# Editing a nanobody against a Shewanella glutamine amidotransferase domain

The target is a glutamine amidotransferase domain-containing protein from Shewanella. Its site combines a largely nonpolar stretch (P113, L115, V118, F139), the neighbouring Y136 and Q138, and the charged D23, R25, E66 and R178, with L12 also within reach.

Target sequence: MMPVFVVMQTNLQAYGEVHDTLDNRWAGFFIQAGILPIYLPNNLDVATAMLSSDIARGAIFTGGGEYSLDASDTRSQLERLVMDWSVQHGYPLIGVCRGMQAMLLYKGAQLRPCLGQVCAQQQILFCQQVIKVNSYHQFECINIPAEFEVIGTGDNGMVKAVKGKQLSWLAIMWHPERLMPQRKQDLQLFNQFLTQGAVCKD

Starting nanobody: QVQLVETGGGLVQPGGSLKLSCAASGSLSLFSSFGWYRQAPGKQRELVATMVSTGETASEDSVKGRFTISRDNAKNTVYLQMNSLKPEDTAVYYCNAIDKYNDEIQYWGQGTQVTVSS

Backbone model:
């Protein structure tokens, strides 16, 4: 199994405590994709030490929660730290939903509110094929930087997936962990991208 | 569990205005977005306006410039201001909110009737 750093969601508790959380469906997805998740806590000092340890050479942003546009929260700062690390070492990074938004904003894209993108099933074009996936987002990414290739689109050309032309970055707007059953093609996409950098290959 | 209760519906003449209210039983900070939907008799429910937690809004083309979504965080209330009402705006209007941490969880009100009668 391949070790991969995974950035967790934060959850505010009733008395103001902040907990690191993750949807349990990710564990099932990781094991089937051949991924050993190494969870980064939302603590910048601990995450810095873990990123420096060389125990993993790739990362995943799992999505969930809204992206803060001012990016001042610890989770957003941790995501920036991981993106800097990924760029510095040439290590692969996959972003899901909120994770895609963070990756594209890091490179100068913009977010715009959108309608009708909270649904259990929709058709998108991905790697020249029509696929059925879910959608759980209220913002779309626009003004996609030239260093990305758009590899997935929804209705009216809405961007649903990109890959880096030179960076080992993959970003998707659907939640593969939430599909029942999980798509074999999503499991293969994550594994092949993290091990080989391959996406949209015939 | 979180409850949403709509008020402010009623009968109004064409060209008139109404303001719908959606009172949440908890803080609006628990949600990532708010929406107003409507369903006319014999038609599918449609989203007419949405607001994300950061304050940005979007609206369906047929209501742009006439309907405005807003909120009051101190009152835990979301509003829909409806101006220049037309008979085709006649519908049951539903408030919707999406959970901040699990966007598969949606909350719905029971709806309020808006009738635009000429």
């Amino acid at each position: 199994m391949m070790p991969v750093f995974v950035v967790m969601q934060t959850n505010l508790q009733a008395y103001g405590e902040v907990h690191d959380t993750l949807d349990n469906r990710w564990a099932g997805f990781f094991i089937q994709a051949g991924i050993l998740p190494i969870y980064l806590p939302n603590n910048l000092d601990v995450a810095t030490a873990m990123l420096s340890s060389d125990i993993a050479r790739g990362a995943i942003f799992t999505g969930g929660g809204e992206y803060s546009l001012d990016a001042s929260d610890t989770r957003s700062q941790l995501e920036r730290l991981v993106m800097d690390w990924s760029v510095q070492h040439g290590y692969p990074l996959i972003g899901v939903c909120r994770g895609m938004q963070a990756m594209l904003l890091y490179k100068g894209a913009q977010l715009r509110p959108c309608l009708g993108q909270v649904c259990a099933q929709q058709q998108i074009l991905f790697c020249q094929q029509v696929i059925k996936v879910n959608s759980y987002h209220q913002f779309e990414c626009i003004n996609i930087p030239a260093e990305f290739e758009v590899i997935g689109t929804g209705d009216n050309g809405m961007v649903k997936a990109v890959k880096g032309k030179q960076l080992s970055w993959l970003a998707i707007m659907w939640h593969p962990e939430r599909l029942m059953p999980q798509r074999k093609q999503d499991l293969q996409l994550f594994n092949q991208f993290l091990t080989q950098g391959a996406v949209c290959k015939d | 569990q979180v409850q949403l209760v709509e008020t402010g519906g009623g009968l109004v003449q064409p060209g008139g205005s109404l303001k719908l209210s959606c009172a949440a039983s908890g803080s609006l900070s628990l949600f990532s977005s708010f929406g107003w939907y409507r369903q006319a008799p014999g038609k599918q429910r449609e989203l007419v306006a949405t607001m994300v937690s950061t304050g940005e809004t979007a609206s369906e083309d047929s209501v742009k410039g006439r309907f405005t979504i807003s909120r009051d965080n101190a009152k835990n209330t979301v509003y829909l201001q409806m101006n220049s009402l037309k008979p085709e705006d006649t519908a049951v209007y539903y408030c919707n909110a999406i959970d901040k941490y699990n966007d598969e969880i949606q909350y719905w009100g029971q709806g309020t009737q808006v009738t635009v009668s000429s």

Numbering is sequential along each chain, not by an antibody scheme. All structures and binding changes here are computed, and none has been confirmed by measurement. Each step is compared with the parent sequence, the best design up to that point.

## 1. A58→P and E104→D

Predicted affinity goes up. In CDR2, A58 touches the target's L115, and proline's ring reaches P113 as well. In CDR3, the shorter D104 keeps the salt bridge to target R25 but gives up the one to R178. Broader nonpolar packing may outweigh that loss, though neither edit is tested alone. Both carry forward.

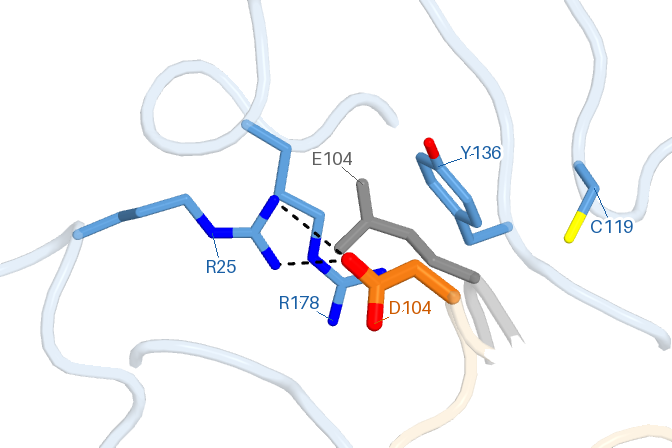
E104→D near target R25, Y136 and R178, with the old side chain gray, the new one orange and target residues blue. Dashes in these pictures mark polar contacts in a single prediction; the text counts only contacts that most of the models share.

## 2. S33→T and Y101→L

Computed binding is far weaker, and no reliable complex emerges. In the parent, CDR1's S33 lies against target Q138, and CDR3's Y101 against N11 and L12. Threonine adds a branch and leucine removes an aromatic ring, but the damage cannot be assigned to either. The parent stays.

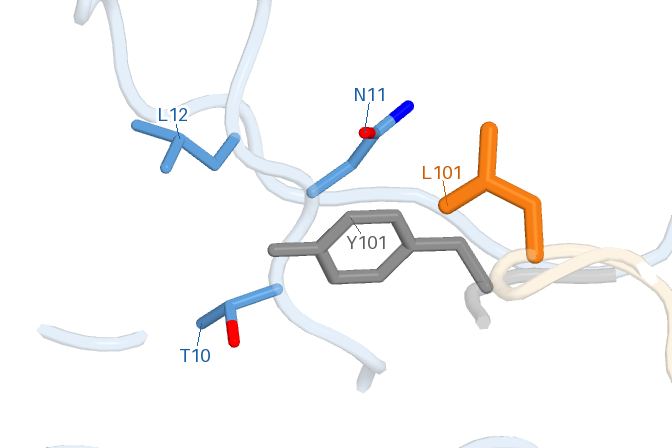
Y101→L beside target T10, N11 and L12.

## 3. V52→Y and S59→V

With these CDR2 edits, the nanobody is expected to bind much worse, and its placement becomes uncertain. V52 nestles among target P113, Q138 and F139, whereas S59 only grazes L115. Crowding by tyrosine is the likelier explanation, though unproven. Both edits are dropped.

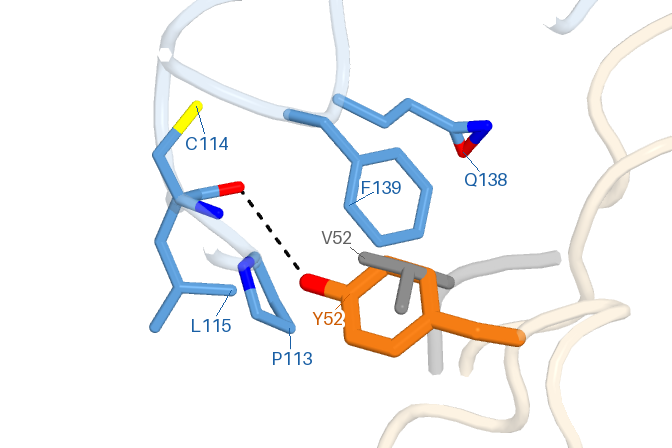
V52→Y among target P113, L115, Q138 and F139.

## 4. D103→F

Modelled affinity stands about level with the parent's. This CDR3 position trades its salt bridge to target R178 for packing against G65, E66, H137 and Q138. Meanwhile the binder's D104 picks up R178, and its K100 makes a backbone hydrogen bond with E66. These gains seem only to offset the losses, so D103 stays.

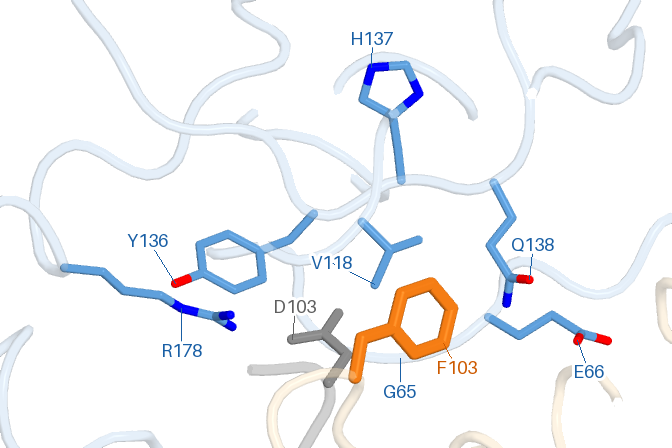
D103→F with target G65, E66, H137, Q138 and R178.

## 5. S33→A and I98→M

Predicted affinity falls sharply, with no dependable binding geometry. Alanine removes a hydroxyl beside target Q138. In CDR3, flexible methionine replaces the branched isoleucine resting on target V118. Either could loosen the fit, and neither is kept.

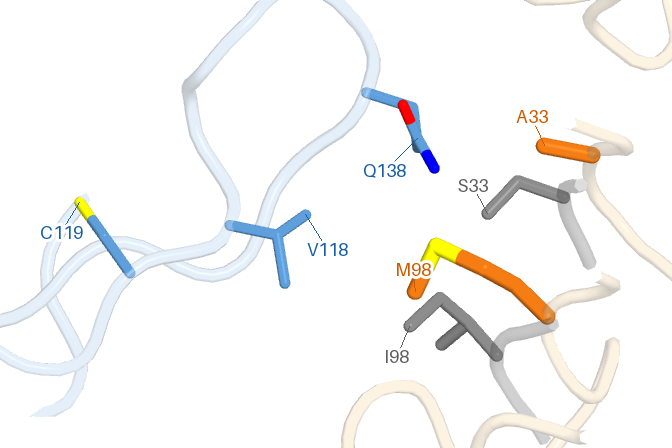
I98→M and S33→A near target V118 and Q138.

## 6. Y101→Q and D104→E

Computed affinity rises. Q101 holds no consistent contact where tyrosine met target N11 and L12, and E104 has the same partners as aspartate, including the R25 salt bridge. Elsewhere, framework L47 now touches target L115, and binder D103 touches Y136. The contacts do not clearly explain the gain. Both edits enter the parent sequence.

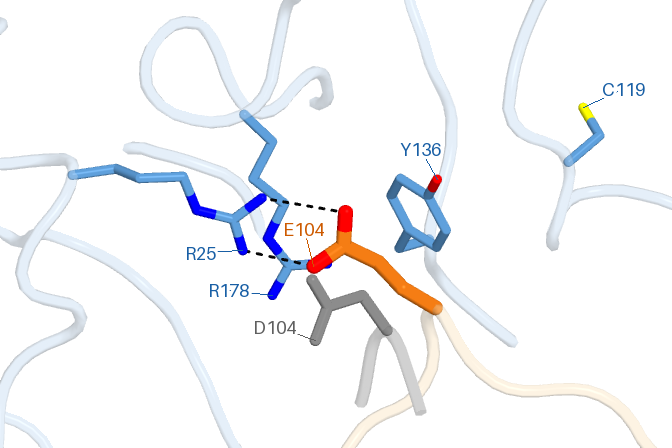
D104→E near target R25, Y136 and R178.

## 7. T50→I

The nanobody is predicted to bind better. Both side chains at this CDR2 position meet target L115, but isoleucine replaces a hydroxyl with hydrocarbon, probably a better match for leucine. The interface also shifts: binder Q101 engages target Q9, N11 and L12, while S32, V52 and S53 lose contacts with Q138. I50 is retained.

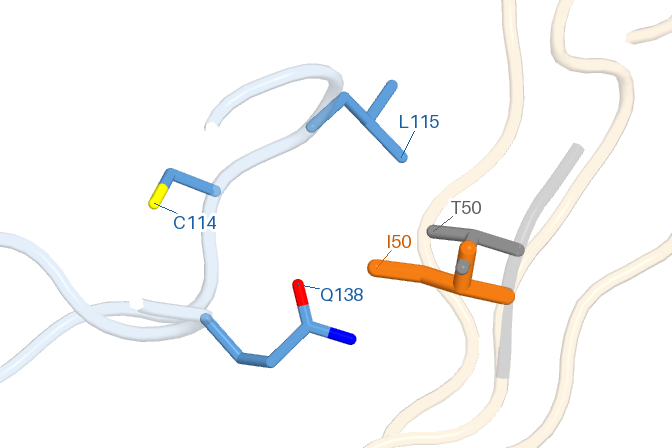
T50→I beside target C114, L115 and Q138.

## 8. P58→I and E104→K

Expected affinity lies far below the parent's, and the complex cannot be modelled with confidence. Isoleucine removes the rigid ring lying on target P113 and L115. Lysine puts a positive charge where glutamate faced R25 and R178. Repulsion is plausible despite the nearby target D23, but the edits are not separated. Both are discarded.

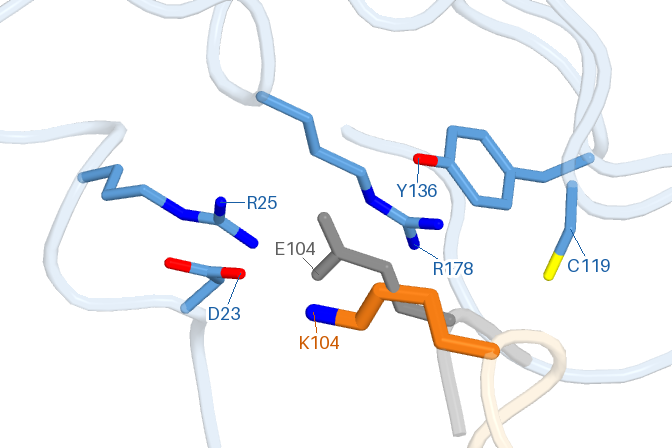
E104→K among target D23, R25, Y136 and R178.

## 9. I50→T and S53→E

Predicted affinity decreases steeply, leaving no trustworthy pose. Threonine undoes the nonpolar match with target L115, and glutamate replaces a CDR2 serine that hydrogen-bonds to target E66. Earlier parents tolerate T50, so suspicion falls on placing one acid beside another. The parent is unchanged.

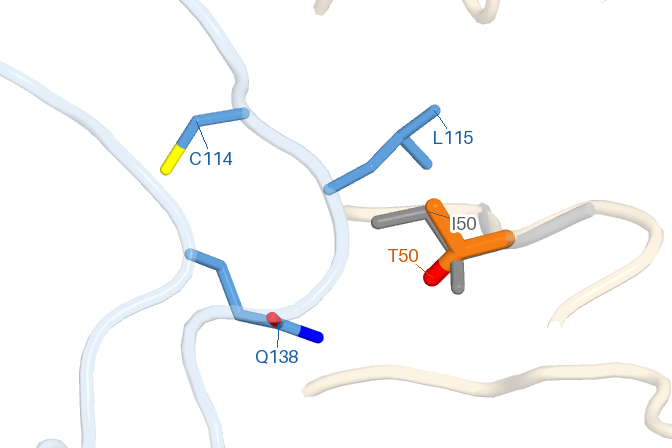
I50→T near target C114, L115 and Q138, with the variant laid onto the earlier design's pose.

## 10. S33→K and I98→T

Modelled binding weakens greatly, and the nanobody finds no convincing position. Long, charged lysine replaces a serine now hydrogen-bonded to target Q138, while threonine offers V118 a smaller, more polar partner. Either mismatch could be responsible, and neither edit survives.

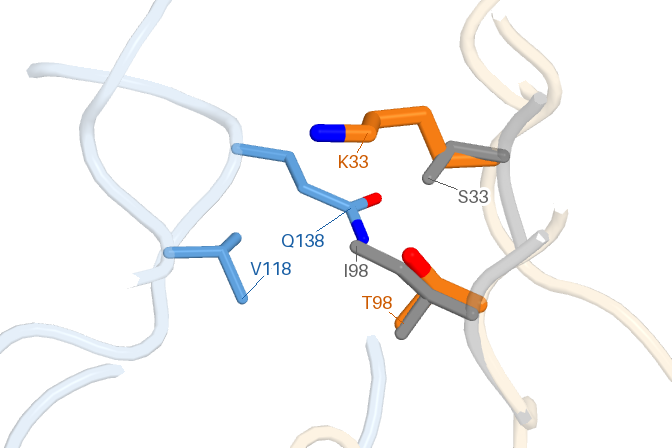
S33→K and I98→T near target Q138 and V118.

## 11. I50→F and E104→W

The computed outcome is strongly negative for binding, although a complex still forms in the model. F50 remains on target L115, and W104 on Y136 and R178, but the R25 salt bridge disappears. Aromatic bulk apparently cannot replace that charge pairing, and phenylalanine may also fit poorly. The parent stays.

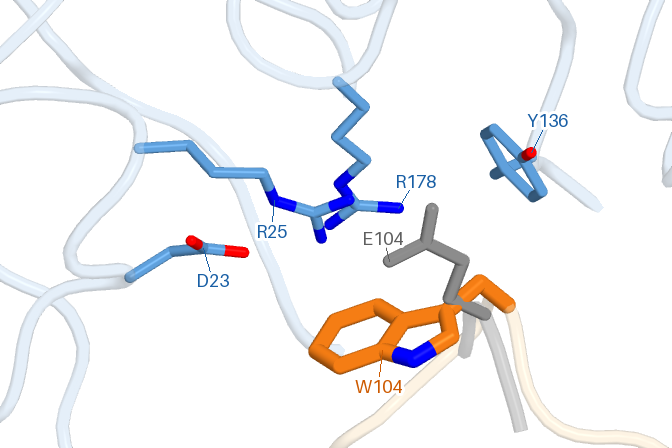
E104→W among target D23, R25, Y136 and R178.

## 12. S33→T and S53→D

The variant is expected to bind far worse and has no reliable pose. The parent's serines hydrogen-bond to target Q138 and E66, respectively. Threonine's branch may crowd the former and aspartate may repel the latter, echoing steps 2 and 9. Both edits are set aside.

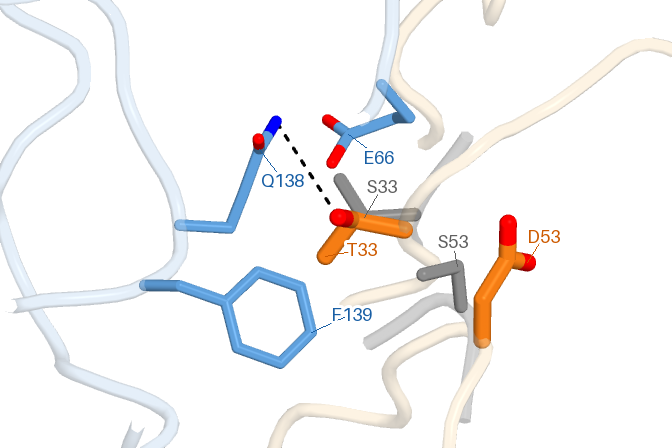
S33→T and S53→D near target E66, Q138 and F139.

## 13. S33→Q

Predicted affinity stands above the parent's. Like serine, glutamine packs and hydrogen-bonds with target Q138, but around it the binder's S32 and S53 gain backbone hydrogen bonds to Q138, and V52 packs there again. The longer, neutral amide may let both loops settle around that residue. The gain comes even as binder Q101 releases target Q9, N11 and L12. Q33 carries forward.

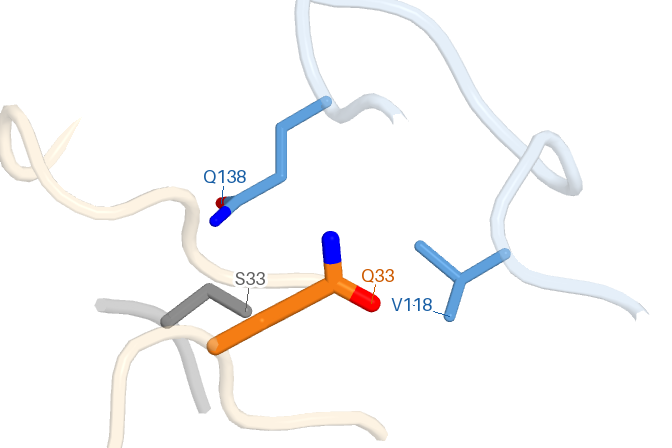
S33→Q beside target V118 and Q138.

## 14. I50→V and E104→D

Computed affinity decreases markedly. V50 still touches target L115, and D104 keeps R25 and Y136 but loses R178. D104 belongs to an improved design in step 1, so aspartate is not inherently unsuitable. Shortening both side chains may leave this parent's interface too loose. Neither edit is kept.

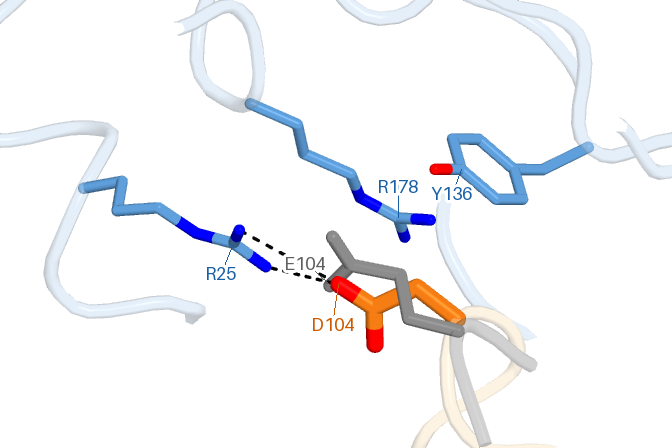
E104→D near target R25, Y136 and R178.

## 15. S32→G

Predicted affinity stays about the same. This CDR1 residue hydrogen-bonds to target Q138 through its backbone, which glycine does too, so the side chain appears dispensable. S32 remains.

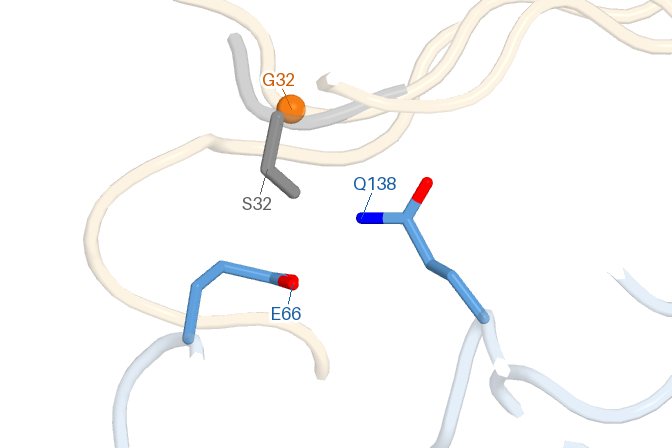
S32→G near target E66 and Q138.

## What this target wants from a binder

The best design comes from step 13 and differs from the start by S33→Q, T50→I, A58→P and Y101→Q. Its interface is confidently modelled, and its predicted binding is far stronger than the starting nanobody's.

Final sequence: QVQLVETGGGLVQPGGSLKLSCAASGSLSLFSQFGWYRQAPGKQRELVAIMVSTGETPSEDSVKGRFTISRDNAKNTVYLQMNSLKPEDTAVYYCNAIDKQNDEIQYWGQGTQVTVSS

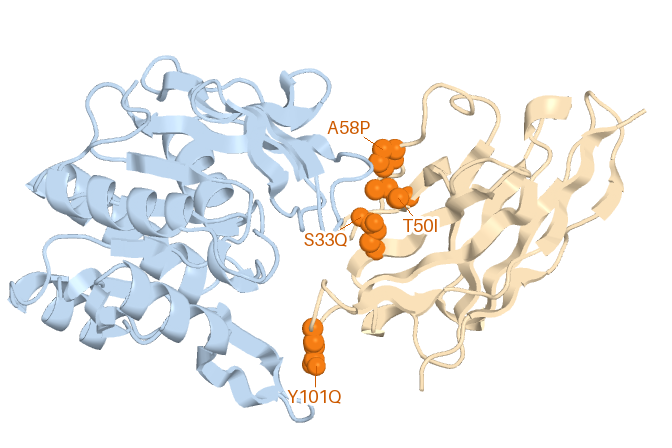
The whole final complex, with the target pale blue, the binder pale orange and side chains that differ from the start as orange spheres.

The predictions favor moderately sized nonpolar side chains on the target's greasy stretch: binder L47, I50 and P58 on L115, V52 on P113 and F139, and I98 on V118. Among these, only isoleucine at 50 has its benefit shown by a single edit.

Target Q138 is best served by a neutral amide at binder position 33, supported by backbone hydrogen bonds from 32 and 53. For target R25 and R178, the predictions favor an acid at binder 104, with glutamate in the best design, and D103 alongside it. Positions 32 and 103 tolerate glycine and phenylalanine, respectively, and 101 need not hold a lasting contact.

The changes to avoid are acids at 53 near target E66, loss of the acid at 104, aromatics at 50 or 52, replacements for I98, and threonine, alanine or lysine at 33. These warnings come from paired edits, so each is less certain than the predicted gains from I50 and Q33.